User: The target is a carboxymuconolactone decarboxylase family protein.

Target sequence: MYLPKHFQNFKKKFPAVHASYEQLAKSCRDYGPLDQKTQDLVKLGIAIGQNSKGGVMSNARKAMASGATADDIHHAILLSLTTVGFPAMIAAMGWVDEVLEKNQD

Starting minibinder sequence: SKERHKEIVELFKEVAEFAAEEFKDDKEKMAKVEEARKLIEEYEKEGKDSIEFKILTLFDILLDEYPQSFPDAISDFVNN

In silico complex, binder last:
Amino acid sequence: MYLPKHFQNFKKKFPAVHASYEQLAKSCRDYGPLDQKTQDLVKLGIAIGQNSKGGVMSNARKAMASGATADDIHHAILLSLTTVGFPAMIAAMGWVDEVLEKNQD
Amino acid sequence: SKERHKEIVELFKEVAEFAAEEFKDDKEKMAKVEEARKLIEEYEKEGKDSIEFKILTLFDILLDEYPQSFPDAISDFVNN
Repeated sequence: MYLPKHFQNFKKKFPAVHASYEQLAKSCRDYGPLDQKTQDLVKLGIAIGQNSKGGVMSNARKAMASGATADDIHHAILLSLTTVGFPAMIAAMGWVDEVLEKNQD
Repeated sequence: SKERHKEIVELFKEVAEFAAEEFKDDKEKMAKVEEARKLIEEYEKEGKDSIEFKILTLFDILLDEYPQSFPDAISDFVNN
């Protein structure tokens, strides 16, 4: 397993940078007034723009844990169509449908 | 496949170990790590998609303050 080792090594080598990044992330999350569900849907939209399969799937799971429905998530993805185009939007729909299928097991 | 299942289980155990060491002084996060550990044991035995989903969700939450590339890579590995 390659990626966890790289992240562990980064943290060991640059602990102050990692600690600063963690505090920045907390500050962004805690700023308000958006609730957790809205924040996760915004981050989902950003992941769609980045064309990140893992990011779309991860933020969709976090959104569901924060109370987002499948309809909420589908609408958020649909909103991306006019900004990122159909190929990126439809790819995100497919990735989210994979996540939704695993939840129904 | 059984080989793929073992690889995913190994990943989950490695991430759980990382999180346990990272958050050992954070009571709330350690409770989530322990929940993930129990789910990993169940996943090793049963391999159900719903268990996998729950484990990944816990890791997404635990690693929320980390660069998004870390939880993204975990998700990509499991779904590859």

All structures and effects on binding described here are computed predictions, not laboratory measurements.

The first trial changes the binder's aspartate 64 to glutamate, glutamate 65 to leucine and aspartate 76 to serine. What happens?

Model: It ranks far worse than the starting design, which remains the parent. Originally, Asp64 forms salt bridges with target Arg29 and Lys62, Glu65 rests against target Ala25 and Lys26, and Asp76 hydrogen-bonds to the target's Gly54 backbone. The variant cannot be placed reliably, so its contacts are unknown.

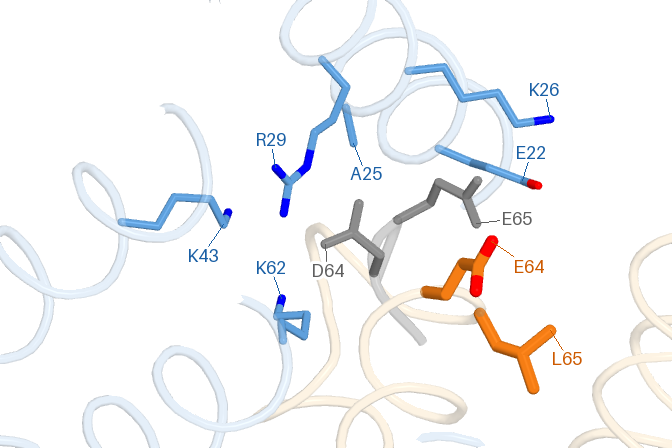
Glutamate 65 to leucine and aspartate 64 to glutamate are overlaid on the parent's pose, with old side chains gray, new ones orange and target residues, including Lys26, Arg29 and Lys62, blue. Each close-up shows one of several predicted models, with close polar atoms joined by dashes; the description keeps to bonds found in a majority of the models.

User: What about leucine 56 to glutamine with aspartate 64 to tryptophan?

Model: The pair underperforms in silico. Gln56 adds a hydrogen bond to target Arg61, but Trp64 lies against target Arg29, Lys43 and Lys62 without aspartate's salt bridges. This basic patch probably prefers a negative charge.

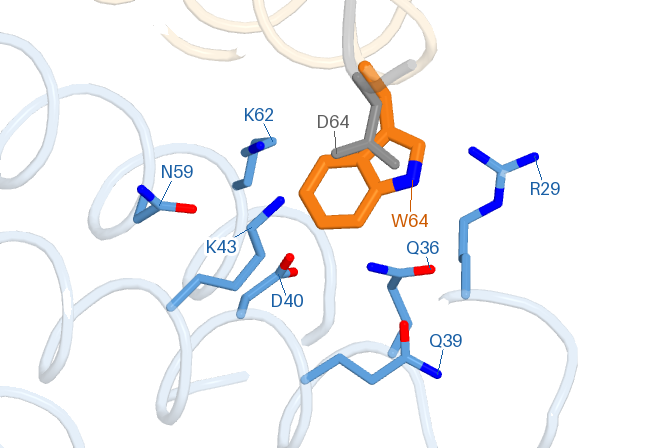
Aspartate 64 to tryptophan is shown near target Arg29, Lys43 and Lys62.

User: And glutamate 22 to aspartate, glutamate 65 to leucine and proline 71 to isoleucine?

Model: This ranks far worse, with no dependable pose. The parent's Glu22 pairs with target Lys11, while its Pro71 only grazes target Ser58. Leu65 recurs from the first trial, making it a suspect, though it is not isolated.

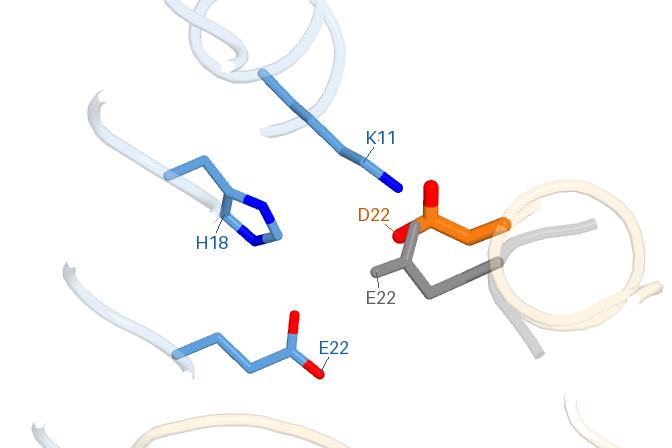
Glutamate 22 to aspartate is overlaid on the parent's pose near target Lys11, His18 and Glu22.

User: How do aspartate 49 to glutamine, aspartate 60 to serine and asparagine 79 to methionine fare?

Model: They underperform heavily in silico. Gln49 loses target Asp105, and Ser60 gives up the salt bridge to target Arg61. Met79 reaches target Glu98 and Val99 but drops the hydrogen bond to target Lys102. Added packing apparently cannot repay these polar losses.

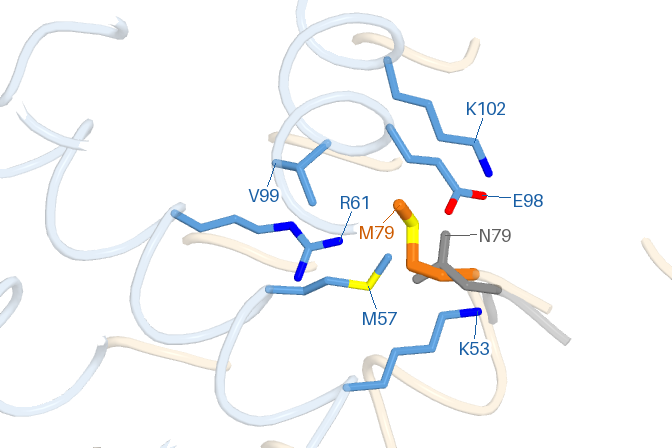
Asparagine 79 to methionine appears among target Met57, Glu98, Val99 and Lys102.

User: What comes of threonine 57 to tryptophan, phenylalanine 70 to leucine and aspartate 76 to asparagine?

Model: The variant ranks worse. Trp57 settles against target Ala65, Leu70 adds target Tyr2 and Leu3, and Asn76 keeps the bond to target Gly54. Binder Glu14 leaves target Met1, but the contacts offer no clear explanation.

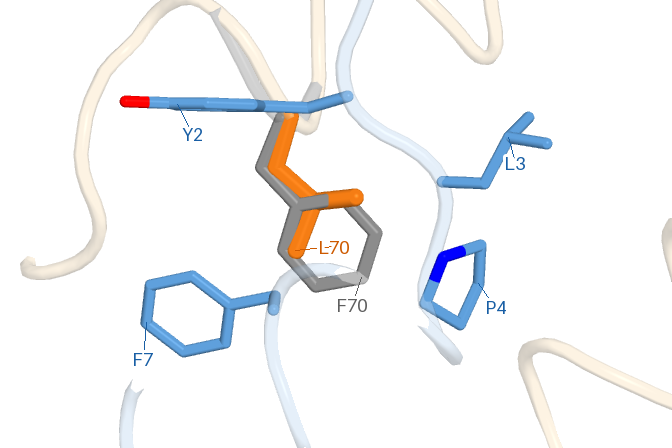
Phenylalanine 70 to leucine is drawn with target Tyr2, Leu3, Pro4 and Phe7.

User: And glutamate 14 to methionine with glutamate 65 to methionine?

Model: That ranks far worse, and no trustworthy pose emerges. In the parent, Glu14 touches target Met1 and Glu65 meets target Ala25 and Lys26. As with leucine, a hydrophobic residue at 65 may suit these largely charged surroundings poorly.

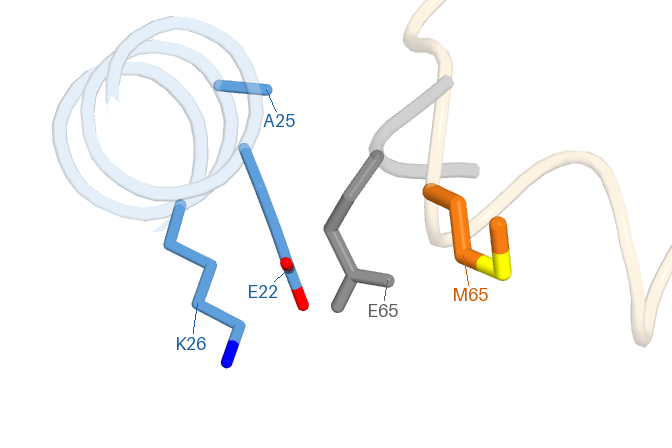
Glutamate 65 to methionine is overlaid on the parent's pose beside target Glu22, Ala25 and Lys26.

User: What about glutamine 68 to tyrosine, aspartate 72 to serine and asparagine 79 to tryptophan?

Model: Together they underperform in silico. Tyr68 gains packing against target Phe7, Phe10 and Tyr21, but Ser72 loses hydrogen bonds to target Ser52 and Gly55. Trp79, like methionine, trades the bond to target Lys102 for bulk, suggesting that asparagine fits better.

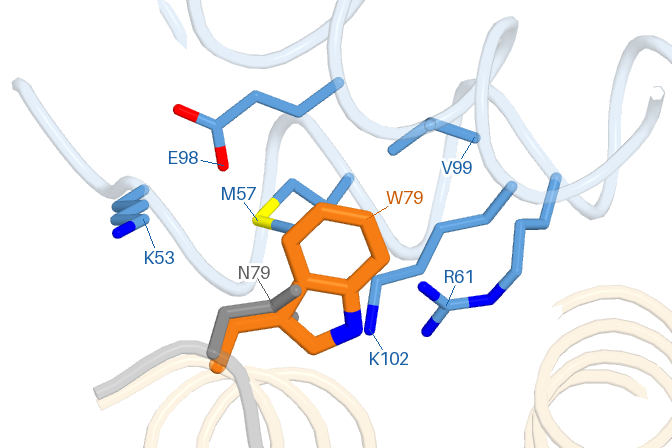
Asparagine 79 to tryptophan is shown with target Met57, Glu98, Val99 and Lys102.

User: Next come glutamate 65 to lysine, phenylalanine 70 to leucine and serine 75 to tyrosine. What is the result?

Model: The design ranks worse. Lys65 and Leu70 retain their predecessors' neighbours, while Tyr75 switches its hydrogen bond from target Arg61 to Ser58. Packing on target Met1 and Met57 slips elsewhere, perhaps because the larger ring displaces the binder.

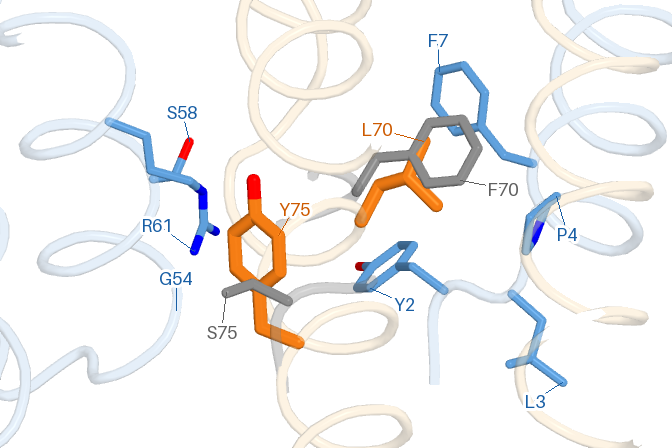
Serine 75 to tyrosine and phenylalanine 70 to leucine appear with target Phe7, Ser58 and Arg61.

User: How about phenylalanine 53 to asparagine with aspartate 60 to threonine?

Model: It underperforms the parent in silico. Phe53 lies against target Arg61, Met64, Val99, Lys102 and Asn103, and Asn53 replaces most of that packing with hydrogen bonds. Thr60, like serine, lacks the salt bridge to target Arg61, a plausible cost.

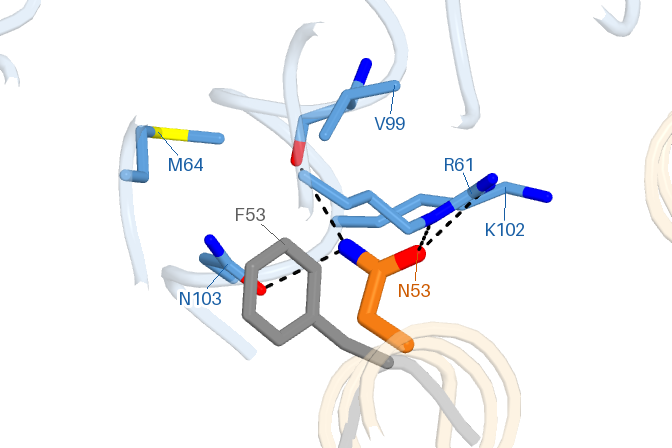
Phenylalanine 53 to asparagine is drawn beside target Arg61, Val99 and Asn103.

User: And isoleucine 8 to lysine with phenylalanine 53 to valine?

Model: This ranks better and becomes the parent. Ile8 has no stable target contact, whereas Lys8 approaches the like-charged target Lys102. Val53 keeps target Arg61, Lys102 and Asn103 but releases Met64 and Val99. A smaller hydrophobic group may fit more easily, though the contacts do not explain the gain.

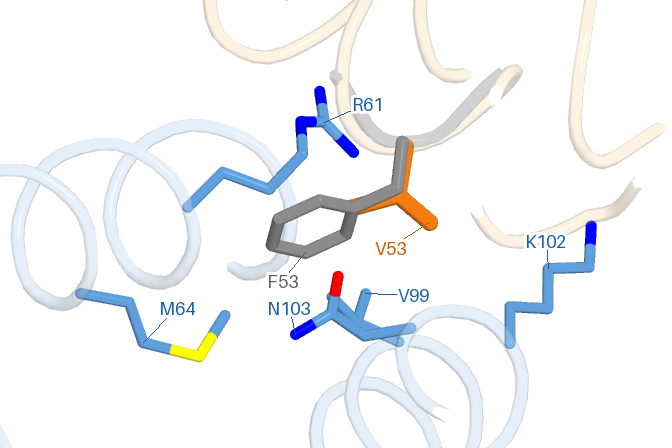
Phenylalanine 53 to valine is shown among target Arg61, Met64, Val99, Lys102 and Asn103.

User: What do serine 50 to arginine and aspartate 76 to asparagine do?

Model: They outperform the parent in silico, and both carry forward. Arg50 keeps the backbone hydrogen bond with target Lys102 and adds packing on target Asn103. Asn76 still bonds to the target's Gly54 backbone, where a neutral amide may be easier to bury than a charge.

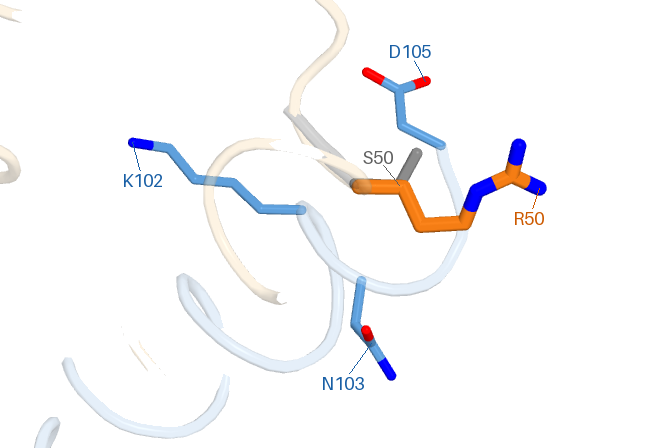
Serine 50 to arginine appears beside target Lys102, Asn103 and Asp105.

User: And leucine 56 to glutamate with glutamine 68 to tryptophan?

Model: That combination ranks far worse. Glu56 gains a salt bridge to target Arg61, and Trp68 leans on target Lys43, which glutamine only brushes. However, hydrogen bonds to target His18, Lys53 and Gly54 disappear, possibly because the bulky ring shifts the interface.

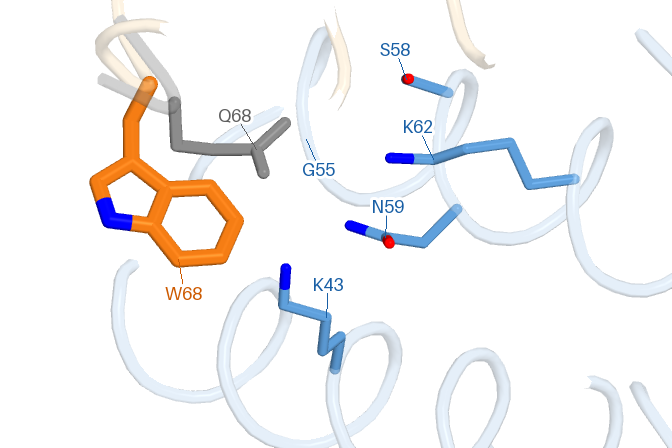
Glutamine 68 to tryptophan is drawn near target Lys43, Asn59 and Lys62.

User: What about arginine 50 to serine, glutamate 65 to threonine and aspartate 72 to alanine?

Model: The trial ranks better, giving a new parent. Restored Ser50 keeps the backbone bond, so arginine looks dispensable. Thr65 adds contact with target Glu22 and removes a negative charge near it, which may help. Ala72 stays against target Gly54 without aspartate's hydrogen bonds, and binder Gln68 now bonds to target Asn59.

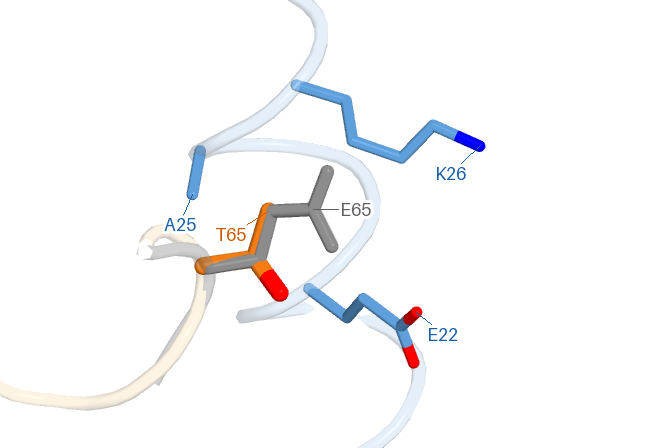
Glutamate 65 to threonine is shown with target Glu22, Ala25 and Lys26.

User: How do serine 50 to lysine and leucine 56 to arginine compare?

Model: They underperform in silico. Lys50 gains a salt bridge to target Asp105, but binder Asp49 loses its hold on that residue. Arg56 puts a positive charge against target Arg61, where repulsion is plausible.

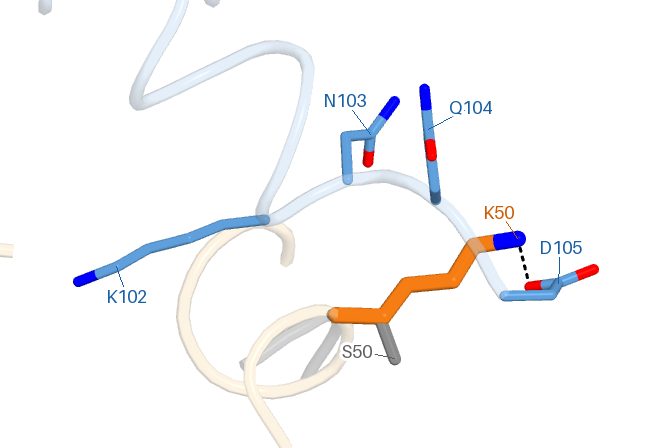
Serine 50 to lysine appears near target Lys102, Asn103 and Asp105.

User: And leucine 56 to tyrosine, aspartate 64 to asparagine and serine 75 to tyrosine?

Model: These rank far worse, leaving the binder's placement uncertain. The parent's Leu56 and Ser75 both meet target Arg61, so tyrosines might crowd it. Asn64 also lacks the charge that pairs with target Arg29 and Lys62.

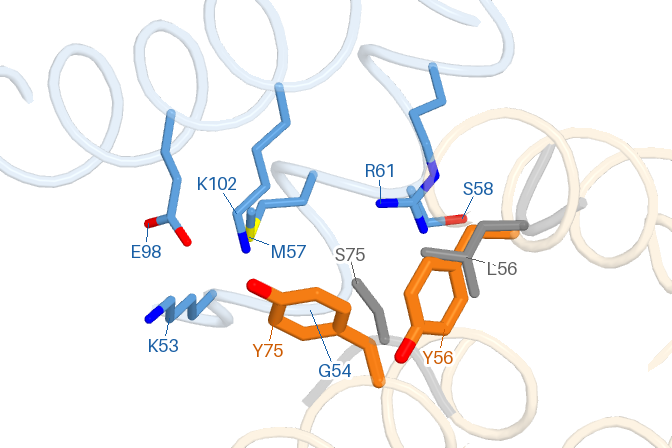
Serine 75 to tyrosine and leucine 56 to tyrosine are overlaid on the parent's pose around target Gly54, Ser58 and Arg61.

User: What happens with valine 53 to phenylalanine, threonine 65 to glutamate and alanine 72 to aspartate?

Model: These reversions underperform by a wide margin in silico. Phe53 and Asp72 recover their original contacts, but Glu65 sits near the like-charged target Glu22, and binder Gln68 loses its bond to target Asn59. Repulsion may contribute, although no edit is isolated.

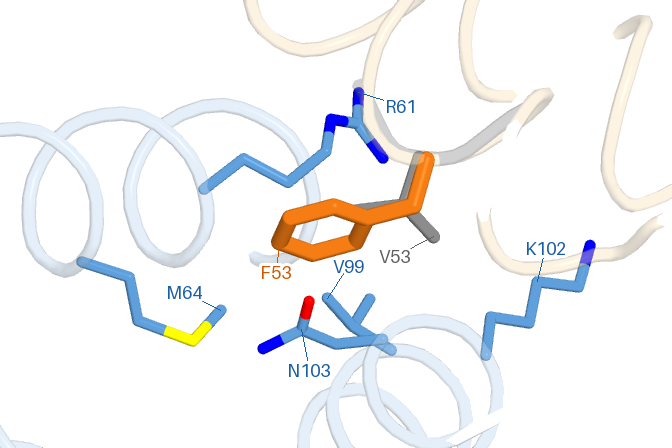
Valine 53 to phenylalanine is drawn among target Arg61, Met64, Val99 and Asn103.

User: And leucine 56 to aspartate with serine 69 to tyrosine?

Model: The result ranks far worse. Asp56 touches target Arg61 without forming a salt bridge, and Tyr69 presses on target Phe7, which serine hardly reaches. The bond from binder Gln68 to target Asn59 again disappears, which may matter more than the aromatic contact.

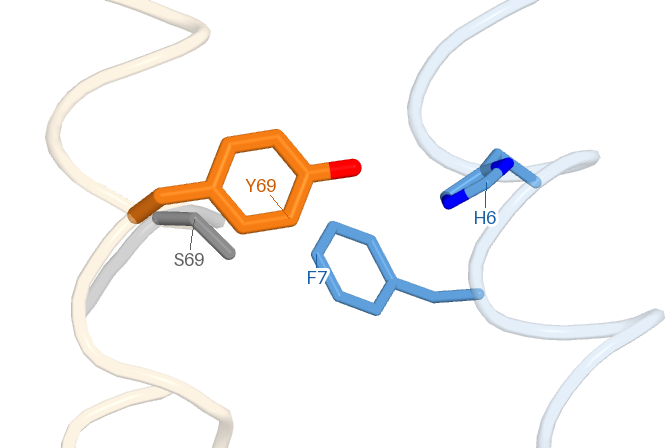
Serine 69 to tyrosine is shown beside target His6 and Phe7.

User: What about tyrosine 66 to leucine, alanine 72 to aspartate and phenylalanine 77 to valine?

Model: This set ranks worse. Leu66 exchanges target His18 for Phe7, and neither residue at 77 has a lasting target contact. Asp72 hydrogen-bonds to target Ser52, Gly54 and Gly55, yet that may not cover the cost of burying its charge.

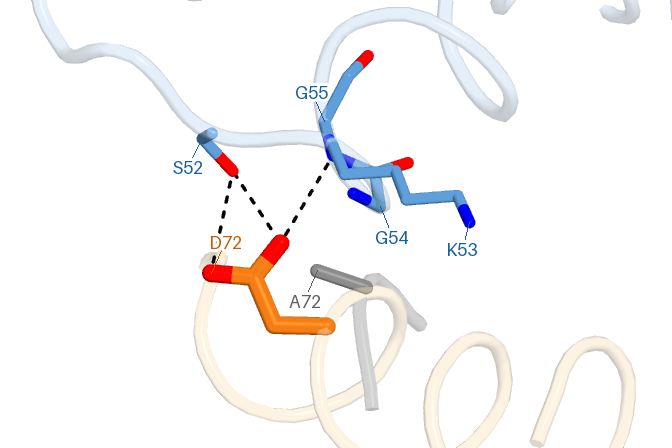
Alanine 72 to aspartate appears with target Ser52, Gly54 and Gly55.

User: Which design is best overall, and what does this target want?

Model: The parent from the thirteenth trial is best, ranking far better than the start, with a confidently predicted interface. It carries isoleucine 8 to lysine, phenylalanine 53 to valine, glutamate 65 to threonine, aspartate 72 to alanine and aspartate 76 to asparagine.

Final sequence: SKERHKEKVELFKEVAEFAAEEFKDDKEKMAKVEEARKLIEEYEKEGKDSIEVKILTLFDILLDTYPQSFPAAISNFVNN

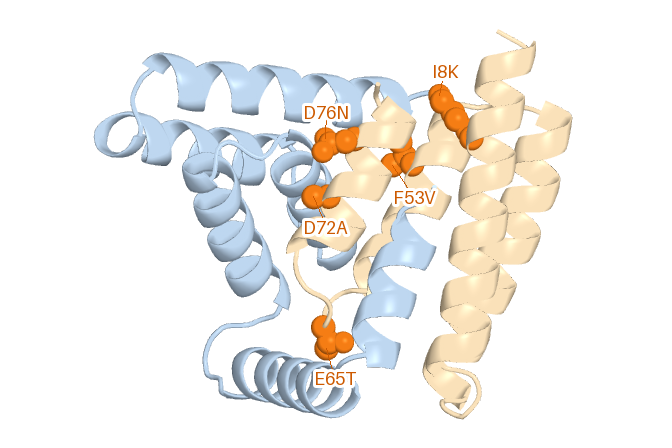
The final complex shows the target in pale blue and the binder in pale orange, with side chains that differ from the start as orange spheres.

The predictions favor acidic anchors facing the target's basic patch: binder Asp60 against target Arg61, and binder Asp64 against target Arg29 and Lys62. Around them, they favor neutral hydrogen-bonding side chains, with binder Gln68, Ser75, Asn76 and Asn79 meeting target Asn59, Arg61, Gly54 and Lys102, respectively. Binder Leu56 supplies hydrophobic packing on target Arg61, and binder Phe70 covers target Leu3, Pro4 and Phe7. Compact, uncharged residues appear to suit binder positions 53, 65 and 72.

Designs rank lower when they remove the acidic anchors, replace Leu56, put a long hydrophobic side chain at 65, or add bulk at 68, 75 or 79, even when they gain contacts. Because every trial combines edits, each of these preferences remains an inference.